# Fitting a nanobody to the strands and loops of a DUF6088 protein

A site that mixes exposed hydrocarbon with backbone polar groups and acidic side chains poses a chemical problem: a binder has to cover the greasy parts without leaving buried polar atoms unpaired. Such a site was the subject here, on a DUF6088 family protein from Bacteroidales, and the binder was a nanobody. All structures and binding outcomes below were computed, and none came from a laboratory measurement.

Target sequence, possibly one domain of the protein: MPSIEENILTAIKAKGRGSIFFPSDFTSYGEVKAIGKSLERLTAKGDIIRLARGIYLYPEIDTVLGLGILMPSGKATQL

Starting nanobody: QVQLQESGGGLVQAGGSLRLSCAASGNTVSRNLMGWYRQAPGKEREFVAAILRSGRTIYADSVKGRFTISRDNAKNTVYLQMNSLKPEDTAVYYCASIEDDYWGQGTQVTVSS

Structure prediction before any mutation:
Amino acid sequence: MPSIEENILTAIKAKGRGSIFFPSDFTSYGEVKAIGKSLERLTAKGDIIRLARGIYLYPEIDTVLGLGILMPSGKATQL
Amino acid sequence: QVQLQESGGGLVQAGGSLRLSCAASGNTVSRNLMGWYRQAPGKEREFVAAILRSGRTIYADSVKGRFTISRDNAKNTVYLQMNSLKPEDTAVYYCASIEDDYWGQGTQVTVSS
């Protein structure tokens, strides 16, 4: 059974890179605290960027050398 | 070491315009997620605008249609054009390299009614 975090990431990916989203977009996925923790973990892993409290971005890929390698934004996860 | 220097703030009457500049060194603004935040007295810092590496822009709802973020890659500078200013736009405005967590010192914008 997919976790709340897995379901959120799937929904974010379906919306596409460059999209912004809010915790309230996922209220049907679980409890408020569980959604918040899922977004925190996705941020820490580098899957999404926290622009501010309650505002998240699914970032564009930084294509170094034209290879399409996903470059995690580790320093930004400290926000 | 990334350094960000904001300029262009000041006192302006409601309905007026200002253009803020953020001169960056130590990074390349076209390769980084650059943005503007603001903080009014007694309030938490809030998101204003961001420009993605691709050039796509993101705005807070409160500024959509009035503010425009842009960049000049040759000058390594990010801009915030602020039109139709309101007293509630009064704040210290900060430039940020969002992913790296680098911030400027801020520039004061005061909008009088």

Residues are numbered sequentially along each chain, not by an antibody scheme. In the starting model, the nanobody's Y37, F47, I58 and I98 gathered around target L51, while its L33 and E99 met target I49. Its second binding loop, CDR2, reached target G18 and E60. Each design was made from, and compared with, the working design, meaning the best one so far.

## CDR2 and the hydrophobic strands

The first design combined L52P with Y102L, and predicted binding was weaker. In CDR2, L52 had rested against target G18 and E60, whereas Y102 in CDR3 had no lasting contact. The variant could not be placed reliably on the target. Proline restricts the backbone and lacks an amide hydrogen, so it may have distorted CDR2, though the changes were not tested separately.

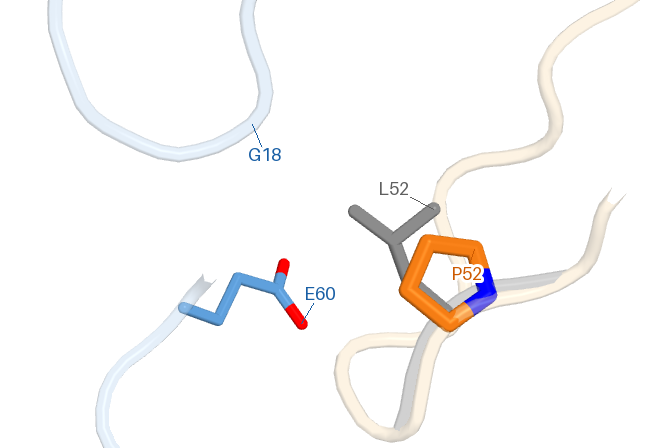
L52P is laid onto the earlier pose near target G18 and E60, with the old side chain gray, the new one orange and target residues blue. In every panel, a dashed line is a polar contact in that particular model; the text follows the consensus of the predictions, so the two can differ.

L33I, I98V and E99G together were predicted to weaken binding. L33 in CDR1 had covered target I49 and L57, while I98 and E99 in CDR3 lay against target L51 and I49, respectively. No dependable pose emerged. Reshaping one side chain and shortening the others plausibly left these hydrophobic strand residues less well covered.

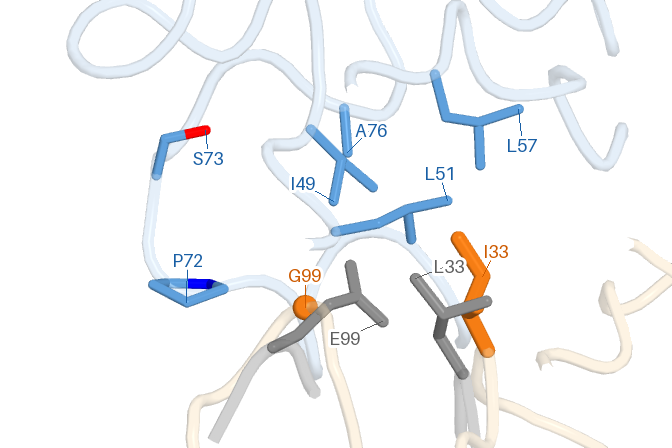
E99G and L33I are shown with target residues including I49, L51 and L57.

With L33V, L52A and I58L, predicted binding was much weaker, and the starting sequence remained the working design. The original residues had spanned the site: L33 at target I49 and L57, L52 at target G18 and E60, and I58 at target I20 and L51. The new arrangement was uncertain, but trimming positions 33 and 52 may have removed too much contact surface.

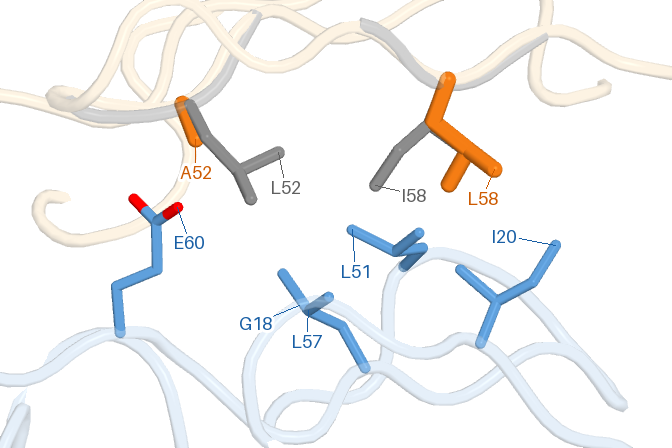
I58L and L52A are overlaid on the earlier pose beside target G18, I20, L51 and E60.

The CDR2 changes R53I, S54Y and I58F were predicted to strengthen binding, and this became the working design. Binder R53 had only grazed target E60 and D62, whereas I53 lay against target I61 and hydrogen-bonded through its backbone to E60. Y54 kept serine's backbone bond to target E60 but traded the side-chain bond for packing. F58 stayed on target I20 and met I55 in place of L51.

The nanobody shifted, bringing its L52 onto target L57 and breaking the salt bridge from its R31 to target D62. Better hydrophobic coverage probably outweighed that loss, although no single change could be credited.

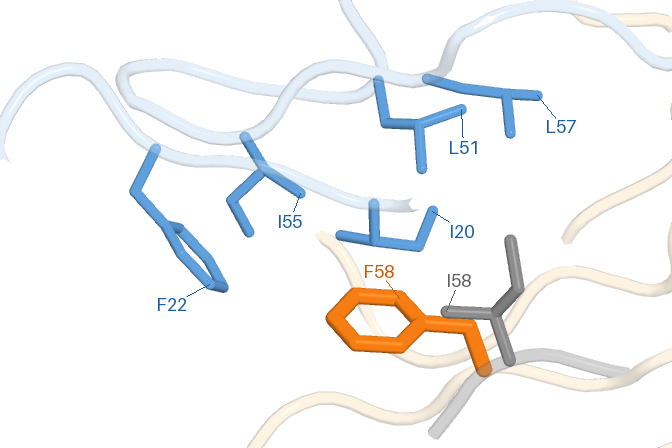
I58F is shown among target I20, F22, L51, I55 and L57.

Pairing L33V with Y54N made predicted binding far weaker. The shorter V33 still touched target L57 but no longer reached I49, and N54 kept none of tyrosine's hold on target E60. As the pose moved, binder L52 also came away from target G18, L57 and E60. The disruption thus extended to a residue that had not been changed.

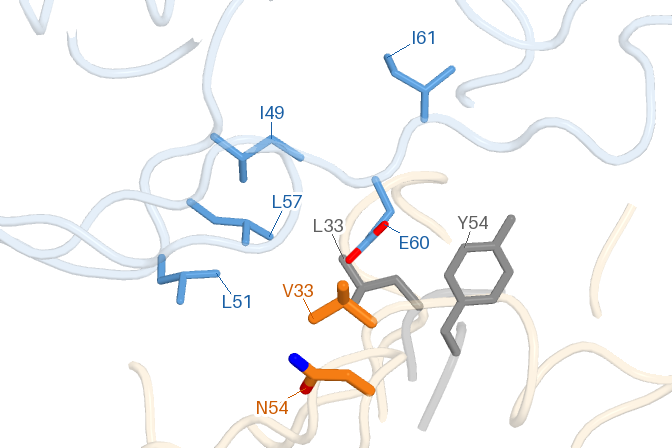
L33V and Y54N appear with target I49, L57, E60 and I61.

F58L with D100P was predicted to weaken binding sharply. F58 had covered target I20 and I55, and the backbone of D100 in CDR3 had hydrogen-bonded to target K75. The model gave no trustworthy placement. Loss of the broad aromatic face, a proline constraint on CDR3, or both could have been responsible.

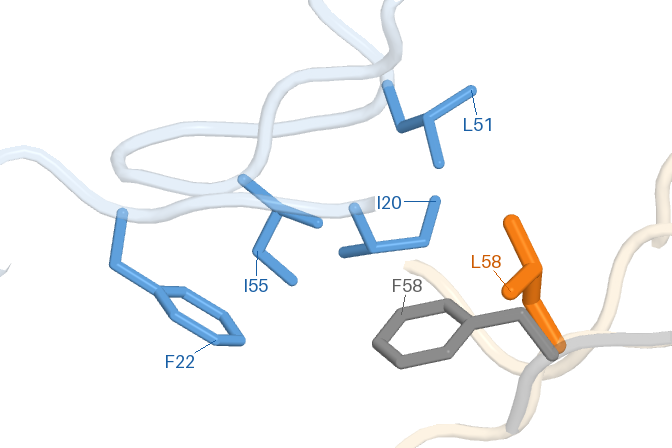
F58L is superimposed on the earlier pose with target I20, F22, L51 and I55.

## Around target G18 and E60

With L52Q and Y54S, predicted binding was stronger, and both changes entered the working design alongside I53 and F58. In a shifted pose, Q52 preserved leucine's contacts with target G18, L57 and E60 and added a hydrogen bond to the G18 backbone. The restored S54 again bonded to target E60 through side chain as well as backbone. Glutamine can pack with its methylene groups while its amide pairs with a polar atom, and a serine hydroxyl suits a carboxylate. Either could have contributed to the gain.

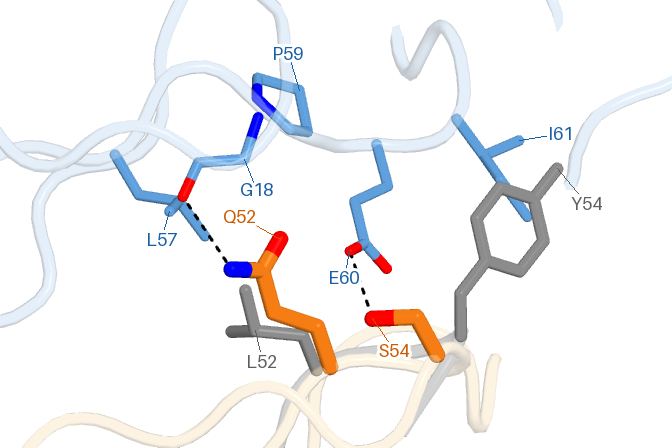
L52Q and Y54S are drawn with target G18, L57, P59, E60 and I61.

Predicted binding became much weaker with L33P and S54Y. These removed the leucine lying on target I49 and L57 and the serine hydroxyl bonded to target E60, and no reliable complex was obtained. Tyrosine had been accommodated at position 54 earlier, which made proline the likelier cause, although that tyrosine had sat beside L52 and not Q52.

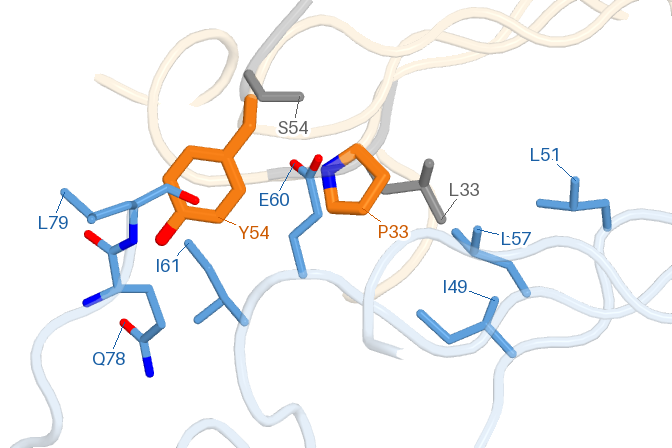
S54Y and L33P are laid onto the earlier pose near target I49, L57, E60 and I61.

Q52L and E99G were predicted to weaken binding greatly. Leucine could not supply glutamine's hydrogen bond to the target G18 backbone, and glycine had no side chain to lay against target I49. The pose was unresolved. Since earlier working designs had carried L52, the loss of E99 may also have mattered: even a charged residue can cover hydrocarbon with its stem.

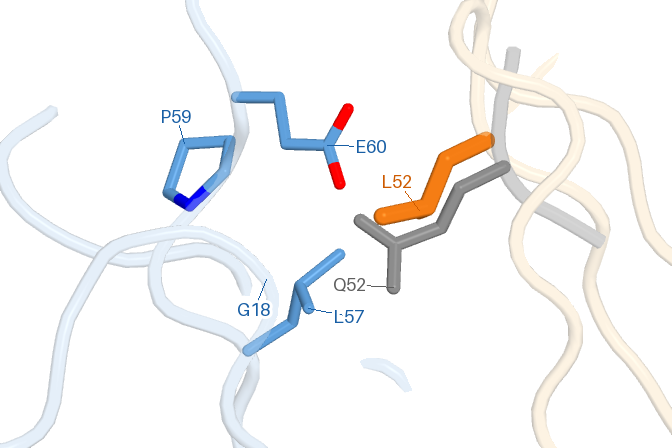
Q52L is shown beside target G18, L57, P59 and E60.

A design carrying N32M, I53A and S54H had far weaker predicted binding. Position 32 in CDR1 made no persistent contact before or after. In the altered pose, A53 lost isoleucine's contact with target I61 and its backbone bond to E60, while H54 leaned on target E60 without hydrogen bonding. Backbone bonds apparently depended on side chains that seated the loop properly.

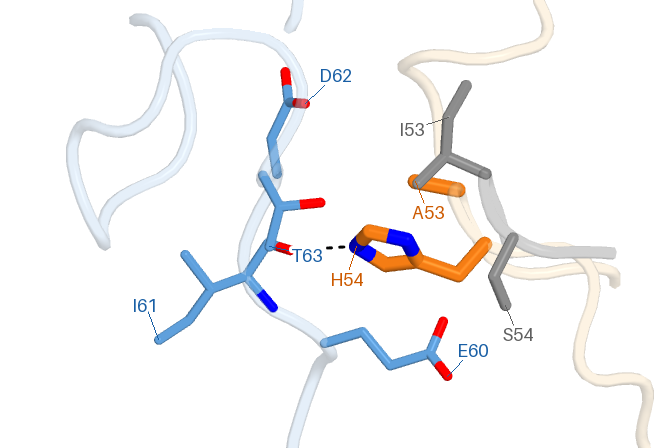
S54H and I53A appear near target E60, I61, D62 and T63, with the old binder laid onto the new pose.

For L33P, Q52L and I53R, the prediction was again much weaker binding. The replaced residues had engaged target I49 and L57 from position 33, the target G18 backbone from 52, and target E60 and I61 from 53. No convincing pose remained to inspect. L52 and R53 were returns to the starting sequence, so the design may have both surrendered earlier gains and suffered from the proline.

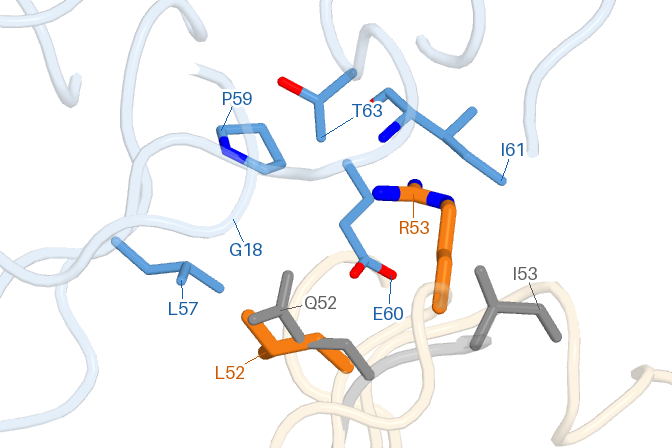
Q52L and I53R are overlaid on the earlier pose with target G18, L57, E60 and I61.

Q52Y, S54K and F58Q left predicted binding far weaker. Q52 and S54 had hydrogen-bonded to target G18 and E60, respectively, and in this working design F58 covered target I20, F22 and I55. The variant's placement was too uncertain to assign contacts. Bulkier residues may have crowded the polar contacts, and glutamine was probably a poor match for the hydrophobic patch.

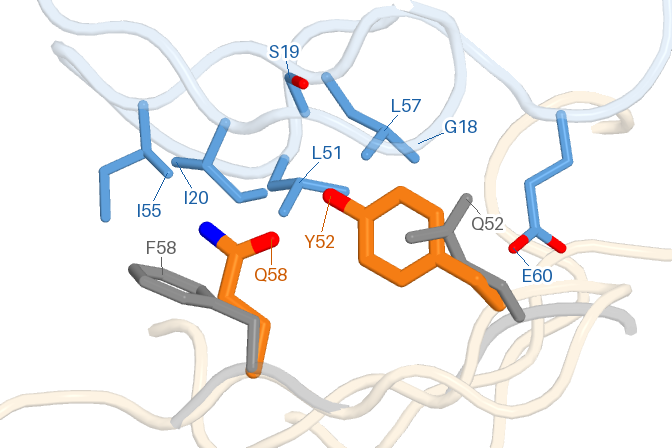
Q52Y and F58Q are set onto the earlier pose among target G18, I20, I55, L57 and E60.

## The patches at target I20 and I49

N32I, I53V and F58L were predicted to weaken binding by a wide margin. Position 32 still made no steady contact. V53 lay against target D62, giving up I61 and the backbone bond to E60. L58 kept target I20 but exchanged F22 and I55 for L57, and the shifted framework residue F47 left target A52. Hydrophobic character alone seemed insufficient at 53 and 58, where reach and shape probably counted too.

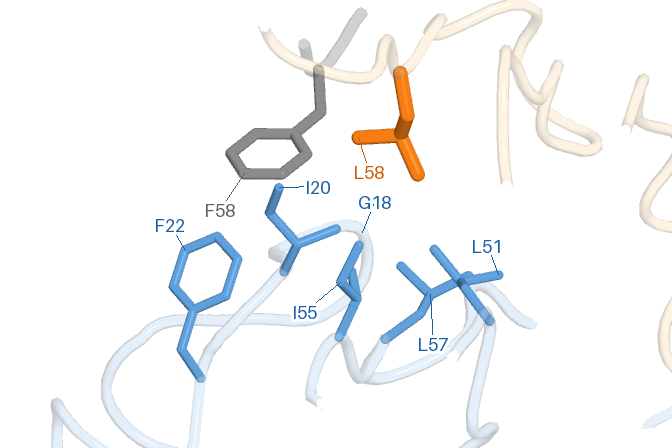
F58L is drawn with target I20, F22, I55 and L57.

With L33I and S54T, predicted binding was much weaker. I33 only brushed target I49, L57 and P59. T54 kept a side-chain bond to target E60 and touched I61, but lost the backbone bond. Binder Q52 left target G18 for the E60 backbone, binder F47 moved from target A52 to I55, and binder R56 gained contact with target E60. Both changes introduced a branch next to the backbone, which may explain why such similar residues rearranged so much.

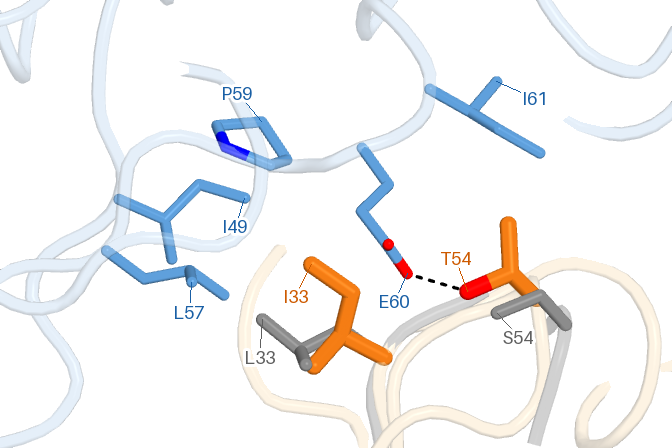
S54T and L33I are shown near target I49, L57, E60 and I61, with the old binder placed on the new pose.

The combination of L33Y and F58I gave far weaker predicted binding. Y33 retained target I49 and L57, reached P59 and hydrogen-bonded to the E60 backbone. The pose moved, and binder R31 regained its salt bridge to target D62. I58, however, covered target I20 and L51 while leaving F22 and I55. Losing the ring may have been costly, but the contacts did not explain so large a drop.

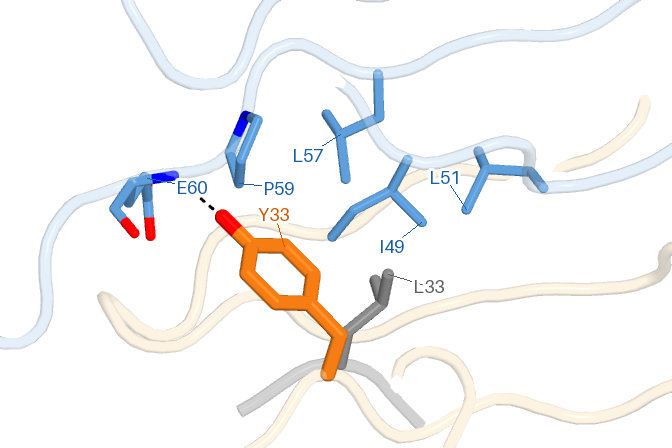
L33Y appears among target I49, L51, L57, P59 and E60.

## Binder R56 and the target backbone

Q52Y, S54R and R56T were predicted to weaken binding severely. Q52 and R56 had each hydrogen-bonded to the target G18 backbone, and S54 to target E60. The model settled on no clear pose. Threonine probably lacked arginine's reach, and, as with lysine earlier, a positive residue at 54 did not rescue the design despite the acidic target loop.

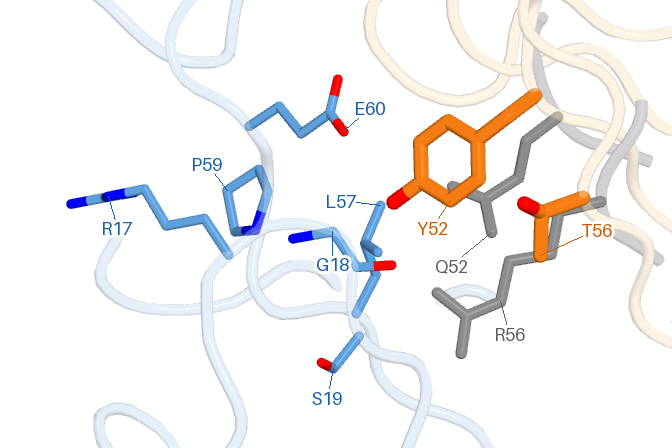
Q52Y and R56T are shown with target R17, G18, S19 and E60.

Predicted binding was weaker with I53W, R56L and E99Y. W53 preserved the backbone bond to target E60 and the contact with I61, and Y99 extended beyond target I49 to P59, I61 and T63. L56, however, lost arginine's bond to target G18 and scarcely reached the surface, while the shift drew binder F47 off target A52. The added aromatic contact apparently did not repay those losses.

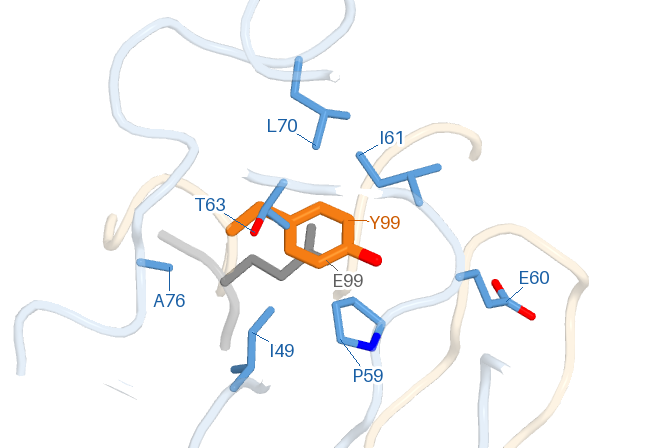
E99Y is drawn with target I49, P59, I61 and T63.

R31N, Q52L and R56S made predicted binding much weaker. R31 in CDR1 had no stable contact in the working design, but Q52 and R56 had both packed against target G18 and bonded to its backbone. Although no credible pose was available to confirm it, removing those partners of G18 was the simplest explanation.

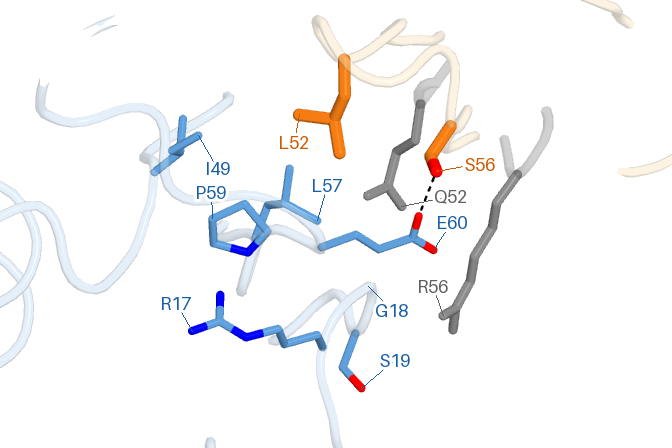
Q52L and R56S appear beside target R17, G18, S19, L57 and E60.

## The interface as a whole

The best design overall carried L52Q, R53I and I58F, with position 54 back at serine. Its predicted binding was far stronger than that of the start, and its interface was modelled with moderate confidence.

Final nanobody: QVQLQESGGGLVQAGGSLRLSCAASGNTVSRNLMGWYRQAPGKEREFVAAIQISGRTFYADSVKGRFTISRDNAKNTVYLQMNSLKPEDTAVYYCASIEDDYWGQGTQVTVSS

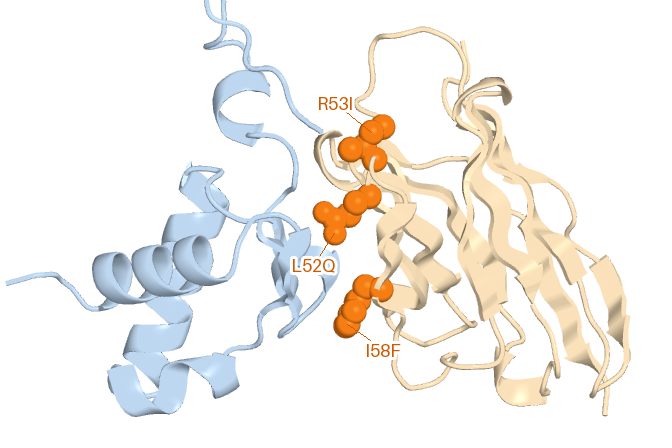
The final complex is shown with the target pale blue, the binder pale orange and the side chains changed by L52Q, R53I and I58F as orange spheres.

Over the target's strands, the predictions favored closely fitted hydrophobic side chains: leucine at binder 33 for target I49 and L57, and phenylalanine at 58 for target I20, F22 and I55. Binder Y37, F47 and I98 surrounded target L51, with Y37 also bonding to its backbone, and binder E99 lay against target I49. The framework positions were never varied.

Along the target's loops, the predictions favored long hydrogen-bond donors at binder 52 and 56, glutamine and arginine, for the target G18 backbone. They also favored a sizeable hydrophobic residue at 53, such as isoleucine, for target I61, and a small serine at 54 for target E60.

The changes to avoid, on these predictions, were proline or β-branched residues at 33, loss of the ring at 58, shorter side chains at 53 or 99, and removal of the donors to target G18. Because every design changed several residues at once, these preferences remained inferences from combinations.